The surface covered by this binder consists of a patch of largely hydrophobic β-strand residues, an adjoining helix that carries glutamates, and loops rich in charged side chains. It belongs to a DUF3293 domain-containing protein from Acetobacter, and the sequence shown may be just one domain of that protein. The binder is a nanobody. All structures and binding effects described here are predicted by computation, and none has been measured.

Target sequence: MGRVRVLSPALFRAYCLTAYRAGALDVRVGRRARNVTERGDIVFLSACNPGGRRYPDRWNGRMMERLSEQLRRYDYIAGEGRLGRWAESLVAARMPLAKSLCLARLFRQNGVVLVRRDQIARLILLR

Starting nanobody sequence: QVQLQESGGGLVQAGGSLRLSCAASERTIRLYAVGWFRQGPGKEREFAAAISTSGSSTYYADSVKGRFTISRDNDKNTVYLQMNSLKPDDTAVYYCAASNTFSSELSGTASEYLYWGQGTQVTVSS

The predicted pose of the binder on its target:
Amino acid sequence: MGRVRVLSPALFRAYCLTAYRAGALDVRVGRRARNVTERGDIVFLSACNPGGRRYPDRWNGRMMERLSEQLRRYDYIAGEGRLGRWAESLVAARMPLAKSLCLARLFRQNGVVLVRRDQIARLILLR
Amino acid sequence: QVQLQESGGGLVQAGGSLRLSCAASERTIRLYAVGWFRQGPGKEREFAAAISTSGSSTYYADSVKGRFTISRDNDKNTVYLQMNSLKPDDTAVYYCAASNTFSSELSGTASEYLYWGQGTQVTVSS
């Protein structure tokens, strides 16, 4: 049982300020998703920097390789989350929310960002 | 930045086969959907085939359906275009291109592709 830091108000605000970008998508938690032409759920998901702690780029690259293997049955595109100078590789994937949460747990992430056309983008936390 | 490199082009007799390969710098092909385009002498560049990031979806121009097969091997950092039953009309420079586009939006529209290779010549003789 690994320790995951409790999501502080500061960390939560950082999620809300982060720009989630992939292809034509440019999304922020708490704001309406724009430029979403596809119906159904889109989830922003990463395997980088588990628990919100910075890891070396090479390690994060290997984790993203592992994530992509888990996504082989799903439609996904490369993207990034950016807050100021901070940037993190991620994917935007068309997949069931429940499966995305299983993957987020596997890669020790705090949660995923759920996007639906013309709806408020939501941070879905695991803990 | 992704840099793409094609290989496998050459001269082949009509009815023959070639397999083209596309590799991405820094082993990044797995992050992109990939399309193949071609430009014959005096012709506009045209779409040939595309494959989604995961490989779950493929698309073909009508002119190559049944003869060309696109596939990917992300472990080898490579996308392939298997070209069978080649015709003189298939003579062209073939380009691979990479896109950040979901499979439902993946098309033959060149502007949706962000990164392009230098091209490899395929010549089909009678």
């Amino acid at each position: 049982m690994g320790r995951v830091r409790v999501l502080s108000p500061a960390l939560f605000r950082a999620y809300c300020l982060t720009a989630y970008r992939a292809g034509a998508l440019d999304v922020r938690v708490g704001r309406r998703a724009r430029n979403v032409t596809e119906r159904g759920d889109i989830v922003f998901l990463s395997a980088c920097n588990p628990g919100g702690r910075r890891y070396p780029d090479r390690w994060n690259g290997r984790m993203m390789e592992r994530l992509s293997e888990q996504l082989r049955r799903y439609d996904y595109i490369a993207g990034e989350g950016r807050l100021g100078r901070w940037a993190e590789s991620l994917v935007a994937a068309r997949m069931p929310l429940a499966k995305s949460l299983c993957l987020a747990r596997l890669f020790r992430q705090n949660g995923v960002v759920l996007v639906r056309r013309d709806q408020i983008a939501r941070l879905i936390l695991l803990r | 930045q992704v840099q793409l490199q094609e290989s496998g082009g050459g001269l082949v007799q009509a009815g023959g086969s070639l397999r083209l390969s596309c590799a991405a710098s820094e082993r990044t092909i797995r992050l992109y959907a990939v399309g193949w385009f071609r430009q014959g002498p005096g012709k506009e560049r045209e779409f040939a085939a595309a494959i989604s990031t995961s490989g779950s979806s493929t698309y073909y121009a009508d002119s190559v359906k049944g003869r060309f097969t696109i596939s990917r091997d992300n472990d080898k950092n490579t996308v392939y275009l298997q070209m069978n039953s080649l015709k003189p009309d298939d003579t062209a420079v073939y380009y691979c291109a990479a896109s950040n586009t979901f499979s439902s939006e993946l098309s033959g529209t060149a502007s949706e592709y962000l990164y392009w290779g230098q091209g490899t010549q395929v010549t089909v003789s009678s």

Residues are numbered sequentially along each chain, not by an antibody scheme. In the starting model, Arg30 of the nanobody's CDR1 forms a salt bridge with Glu65 on the target's helix. CDR2 lies against the target's Arg72 and Tyr76, while CDR3 covers the strand patch and reaches the loop residues Thr37, Glu38 and Asp75. Each design makes one replacement in the parent sequence, meaning the best sequence found up to that point, and is compared with it.

The first design is N100R, in CDR3, where the nanobody's Asn100 hydrogen bonds to the backbone of the target's Ala78. The replacement is predicted to be neutral, and the parent sequence stays. Arginine loses the hydrogen bond and only grazes the target's Gly23, Ile77, Ala78 and Gly79. The original bond apparently contributes little, and the new positive charge finds no partner.

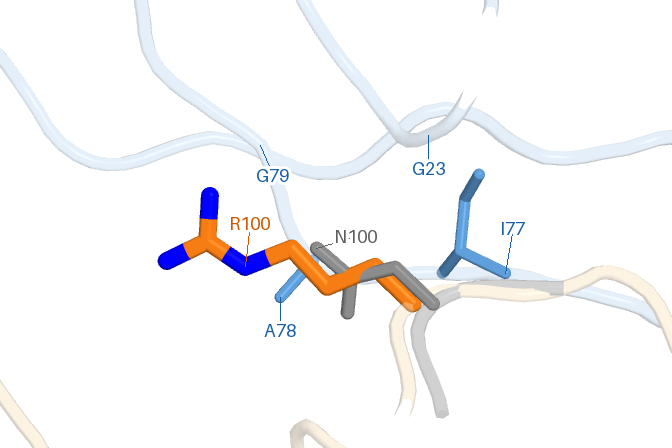
Close-up of N100R near the target's Gly23, Ile77, Ala78 and Gly79, with the old side chain in gray, the new one in orange and target residues in blue. Throughout, dashed lines are the polar contacts of just the one model drawn; some don't hold up in repeat predictions, and the text doesn't count them.

L31M alters CDR1, where Leu31 makes only glancing contact with the target's Ala78. The modelled interface improves, and this design becomes the parent sequence. Met31 packs against Ala78, and the two residues form a backbone-to-backbone hydrogen bond. The nanobody's Arg27 also comes to rest on the target's Glu65. An unbranched, flexible side chain may let CDR1 settle closer to the strand than leucine does.

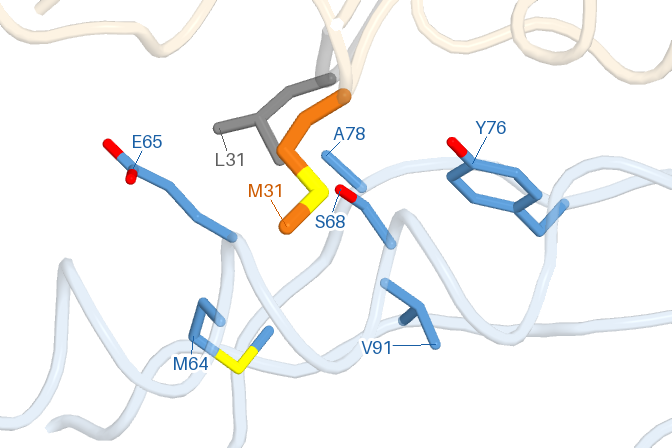
Close-up of L31M with the target's Met64, Glu65, Ser68, Tyr76, Ala78 and Val91.

In CDR3, T101N replaces a threonine that just brushes the target's Ile77. Predicted binding is essentially unchanged, so Thr101 stays. Asparagine skims the target's Gly23 and Ile77, and the nanobody's Glu105 loses its hydrogen bond to the target's Thr37. With so little contact, position 101 probably has no strong preference between these small polar residues.

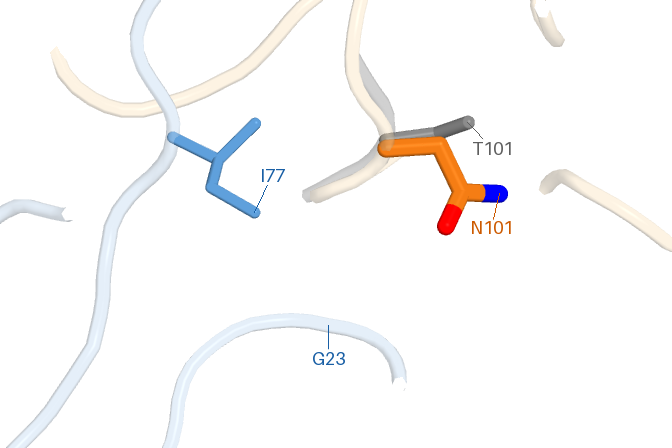
Close-up of T101N with the target's Gly23 and Ile77.

F102Y adds a hydroxyl to the CDR3 ring that packs against the target's Ile42, Asp75, Tyr76, Ile77, Ala92, Ala93 and Arg94. The design ranks far worse and is discarded. No reliable bound arrangement emerges, so the tyrosine's contacts cannot be described. The parent's structure suggests a snug, mostly nonpolar site, where a hydroxyl would need extra room and would give up its bonds to water with little in return.

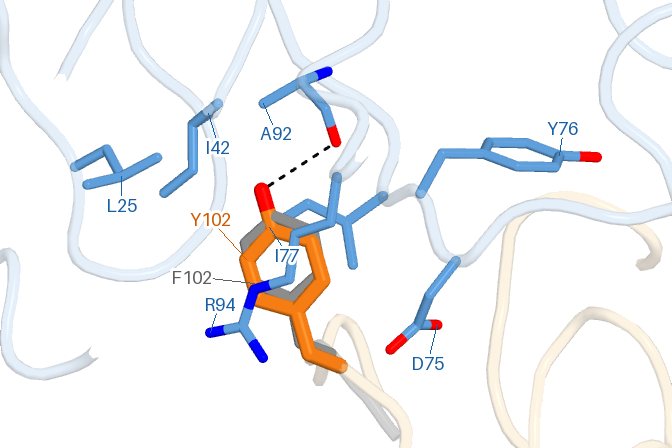
Close-up of F102Y with the target's Leu25, Ile42, Asp75, Tyr76, Ile77, Ala92 and Arg94.

In CDR2, Thr53 packs on the target's Tyr76 and hydrogen bonds to its backbone. With T53I, predicted affinity falls, and threonine is retained. Isoleucine packs on Tyr76 and Ile77 but has no hydroxyl for the hydrogen bond. CDR1 loosens too, as Arg27, Arg30 and Tyr32 lose their packing on the target's Glu65, Ser68 and Ala78, respectively. The extra bulk may disturb neighbouring contacts, adding to the cost of the missing bond.

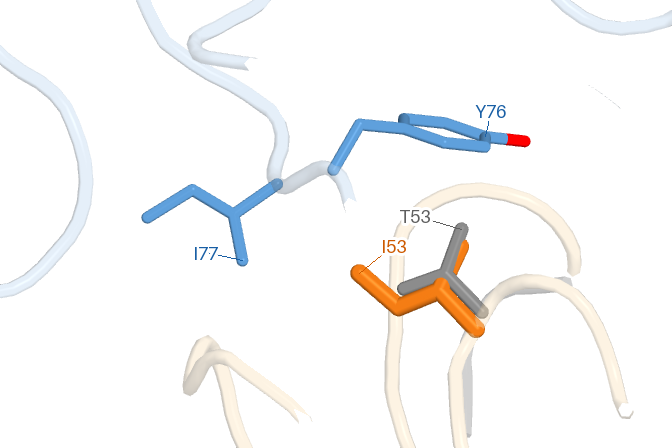
Close-up of T53I with the target's Tyr76 and Ile77.

S104A removes the CDR3 hydroxyl that hydrogen bonds to the target's Glu38. It is predicted to be deleterious and is not carried forward. Alanine makes no lasting contact, and other parts of the interface rearrange. The nanobody's Ser52 and Thr53 gain hydrogen bonds to the target's Asp75, and Met31 gains packing on Tyr76, but Arg27, Tyr32 and Thr53 lose packing contacts. Serine may help by positioning the loop as well as by bonding directly.

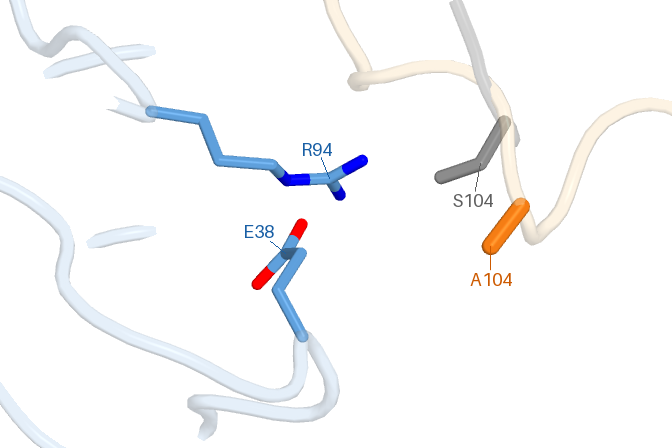
Close-up of S104A with the target's Glu38 and Arg94.

S56V changes a CDR2 serine that has no consistent contact with the target. Predicted affinity rises, and Val56 joins Met31 in the parent sequence. Valine packs against the target's Arg73 and Asp75, and the nearby nanobody residue Ser54 gains a hydrogen bond to the backbone of the target's Tyr74, although Arg27 leaves Glu65. Even charged residues offer carbon surfaces to pack on, and a compact, branched side chain seems to fit those of this loop.

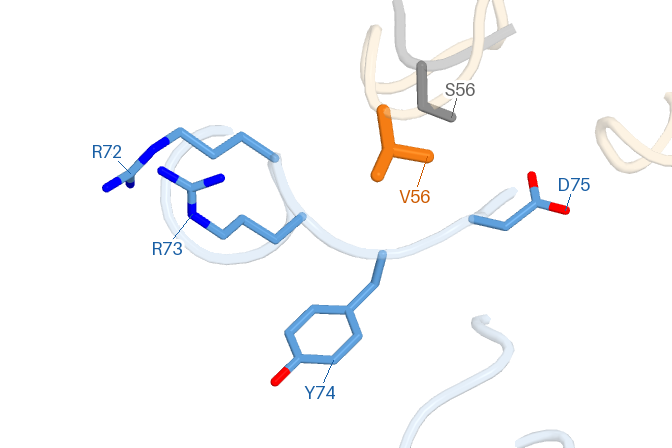
Close-up of S56V with the target's Arg72, Arg73, Tyr74 and Asp75.

E105K reverses a charge in CDR3. Glu105 has no stable contact in the current parent, though in the starting model it bonded to the target's Thr37 and lay close to the target's Glu38. This replacement is predicted to be beneficial and enters the parent sequence. Lys105 hydrogen bonds to Thr37, and the nanobody's Phe102 extends its packing to the target's Leu25 and Glu38, while Ser104 loses its bond to Glu38. Relief of repulsion near that glutamate plausibly lets CDR3 seat better, although no salt bridge appears.

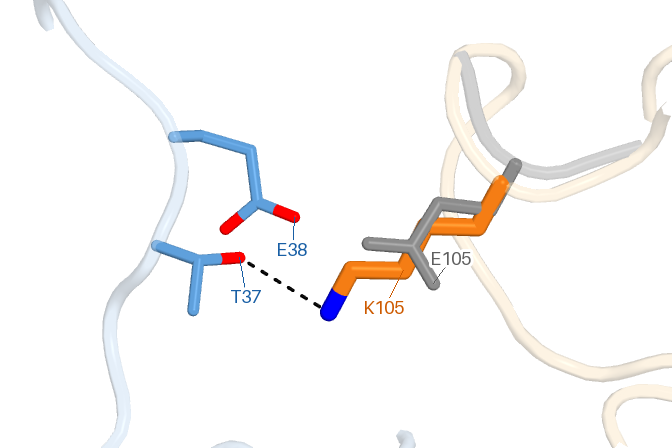
Close-up of E105K with the target's Thr37 and Glu38.

F102R puts arginine in place of the ring that now rests on the target's Leu25, Glu38, Ile42, Asp75, Tyr76, Ile77, Ala92 and Arg94. Predicted binding is sharply reduced, and Phe102 stays. As with tyrosine, the model finds no convincing placement for the nanobody. Despite the acidic residues nearby, the likely problem is the loss of a well-fitting nonpolar ring, together with the cost of burying a charge beside Arg94.

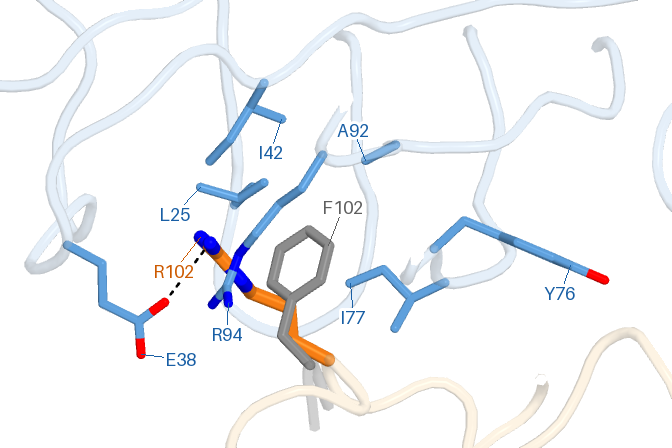
Close-up of F102R with the target's Leu25, Glu38, Ile42, Tyr76, Ile77, Ala92 and Arg94.

Back in CDR1, M31E replaces the methionine that packs on the target's Ala78. The design ranks about level with the parent sequence, which keeps Met31. Glutamate packs on Ala78 as well. Since both residues are unbranched near the backbone, that shape may matter more here than the chemistry at the tip.

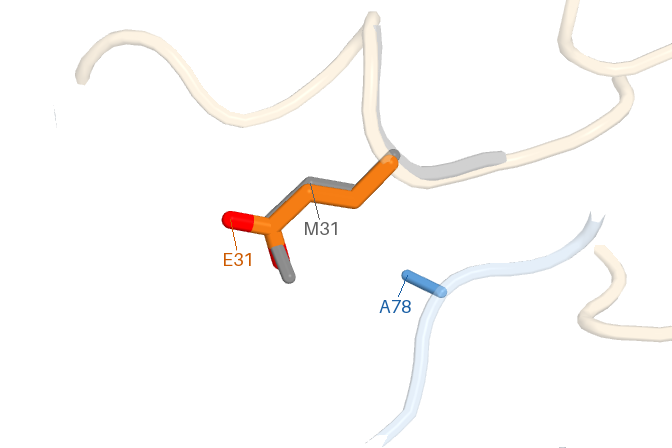
Close-up of M31E with the target's Ala78.

S103D changes a CDR3 serine that hydrogen bonds to the target's Asp75 through both its backbone and its side chain. The modelled interface deteriorates greatly, and the design is dropped. Asp103 keeps the backbone bond, packs on Asp75 and even forms a salt bridge with the target's Arg94. However, it replaces a hydrogen-bond donor with a larger, negative group right beside the negative Asp75. Repulsion and crowding probably outweigh the new salt bridge.

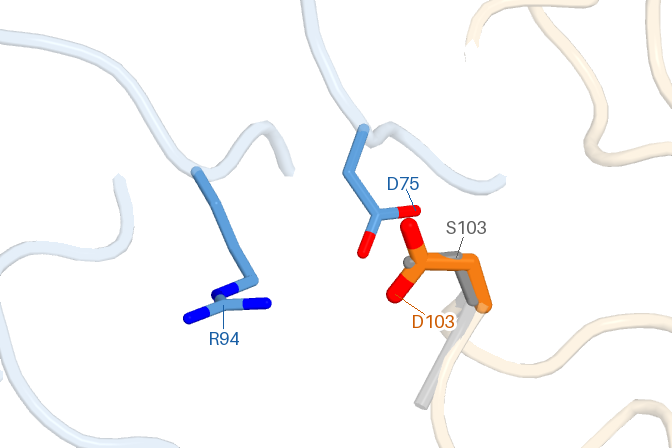
Close-up of S103D with the target's Asp75 and Arg94.

N100T revisits the nanobody's Asn100, which in this parent only skims the target's Gly23 and Ile77. The predicted effect is neutral, leaving asparagine in place. Threonine makes the same faint contacts. Together with the arginine result, this suggests a peripheral position that tolerates quite different side chains.

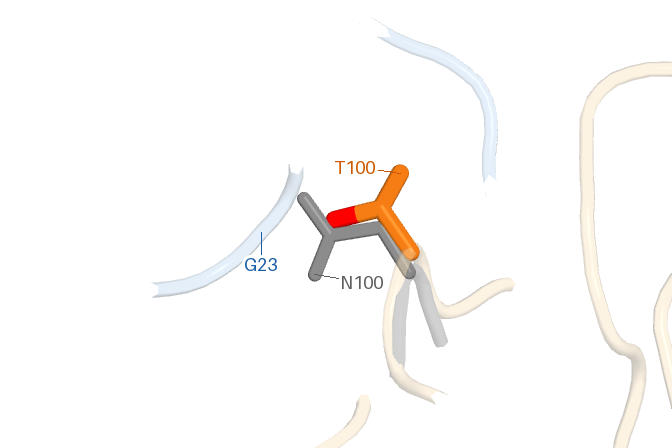
Close-up of N100T with the target's Gly23.

T53K introduces a long, charged side chain where the CDR2 threonine packs on the target's Tyr76 and bonds to its backbone. Predicted affinity falls steeply, so Thr53 remains. Lysine preserves both kinds of contact, but the nanobody shifts on the target. Its Ser54 loses contact with the target's Arg72, Tyr74 and Tyr76, while Met31, Tyr32 and Asn100 gain packing along the strand from Tyr76 to Ala78. As isoleucine also suggests, a larger residue here seems to displace its neighbours, and keeping a hydrogen bond is not enough.

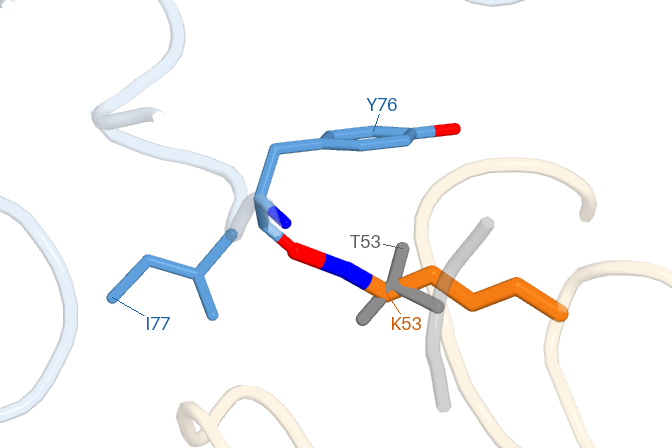
Close-up of T53K with the target's Tyr76 and Ile77.

V56P replaces the CDR2 valine that now lies against the target's Arg73, Tyr74 and Asp75. This is predicted to be strongly deleterious, and the parent sequence stands. Proline has no persistent contact with the target. In CDR1, Arg30 gains a hydrogen bond to the target's Ser68 and Tyr32 packs on Ala78, but these do not compensate. Although proline is small and nonpolar, its ring constrains the backbone and may turn this part of CDR2 away from the surface.

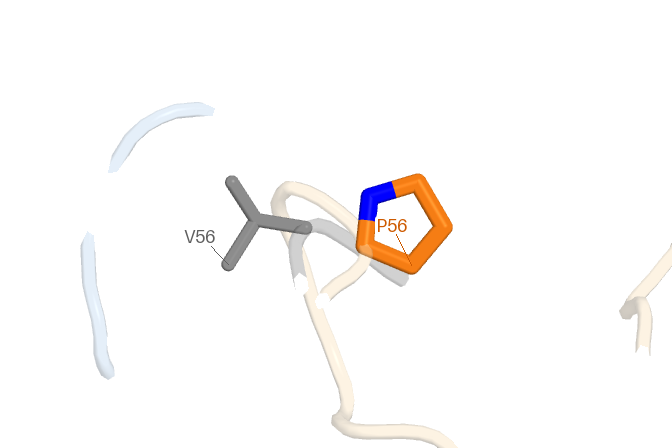
Close-up of V56P, with the earlier binder superimposed on the new pose and no target residue near enough to be drawn.

V56R exchanges the same valine, with its packing on the target's Arg73, Tyr74 and Asp75, for arginine. The design ranks much worse, and valine is kept. Arg56 packs on Arg73 and hydrogen bonds to its backbone, but no longer covers Tyr74 or Asp75. A long side chain probably cannot reproduce valine's close fit, and its positive charge may be unwelcome near the target's Arg72 and Arg73.

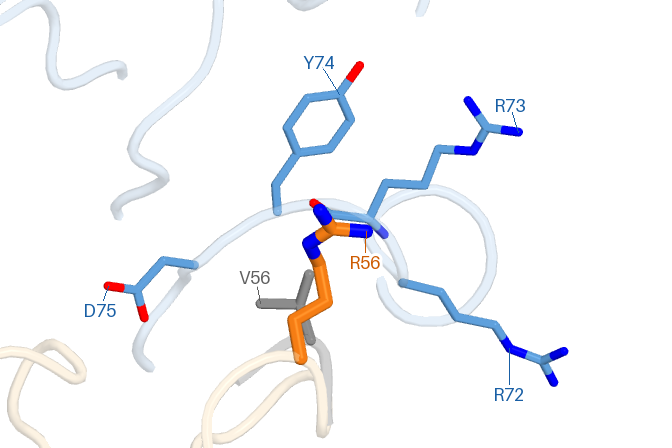
Close-up of V56R with the target's Arg72, Arg73, Tyr74 and Asp75.

S103H places an imidazole ring where the CDR3 serine makes its backbone and side-chain hydrogen bonds to the target's Asp75. Predicted binding drops markedly, and Ser103 is retained. Histidine keeps both kinds of bond and packs on Asp75, while the nanobody's Val56 loses its packing on that residue. These contacts alone hardly explain so large a decline. Taken with the aspartate result, they suggest that the space around Asp75 suits only a small side chain.

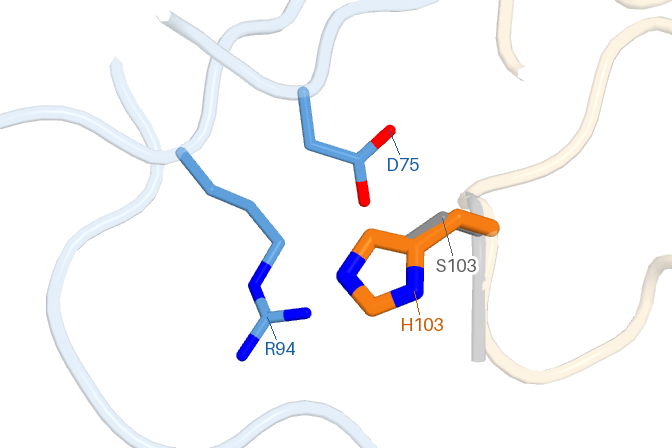
Close-up of S103H with the target's Asp75 and Arg94.

The best design overall is L31M+S56V+E105K. It ranks far better than the starting nanobody, and its interface is predicted with confidence.

Final nanobody sequence: QVQLQESGGGLVQAGGSLRLSCAASERTIRMYAVGWFRQGPGKEREFAAAISTSGVSTYYADSVKGRFTISRDNDKNTVYLQMNSLKPDDTAVYYCAASNTFSSKLSGTASEYLYWGQGTQVTVSS

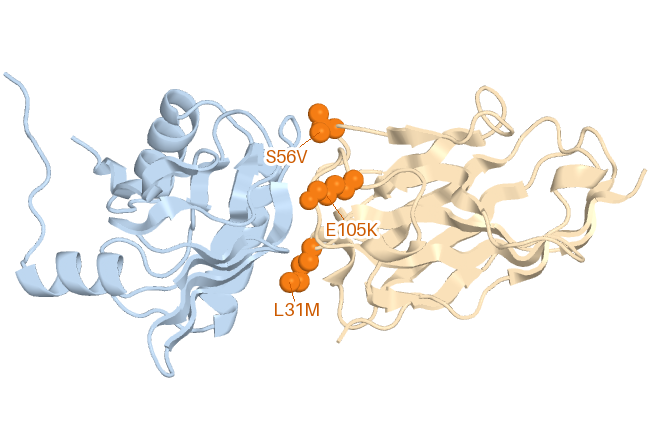
The whole final complex, with the target in pale blue, the nanobody in pale orange and the side chains that differ from the start shown as orange spheres.

For this target, the predictions favor a binder built around Phe102, whose nonpolar ring covers the target's strand patch of Leu25, Ile42, Tyr76, Ile77, Ala92 and Arg94. They also favor small hydroxyl-bearing residues, with the binder's Thr53 against the target's Tyr76 and its Ser103 against the target's Asp75. Serine is preferred to alanine at binder position 104, although its bond to the target's Glu38 is absent from the final model.

Around this core, the models prefer a compact hydrophobic valine at binder position 56 for the target's Arg73 to Asp75 loop, an unbranched side chain at 31 for Ala78, and lysine over glutamate at 105 near Thr37 and Glu38. Binder positions 100 and 101 appear tolerant but offer no gain with the residues tried. The salt bridge from the binder's Arg30 to the target's Glu65 persists, as does the closeness of the binder's own framework Asp75 to the like-charged Glu69 of the target, but neither binder residue is varied here.

The predictions argue against a hydroxyl or a positive charge at binder position 102, larger side chains at 53 or 103, a negative charge beside the target's Asp75, and proline or arginine at 56. On this surface, a new hydrogen bond or salt bridge is not expected to make up for a side chain that fits poorly.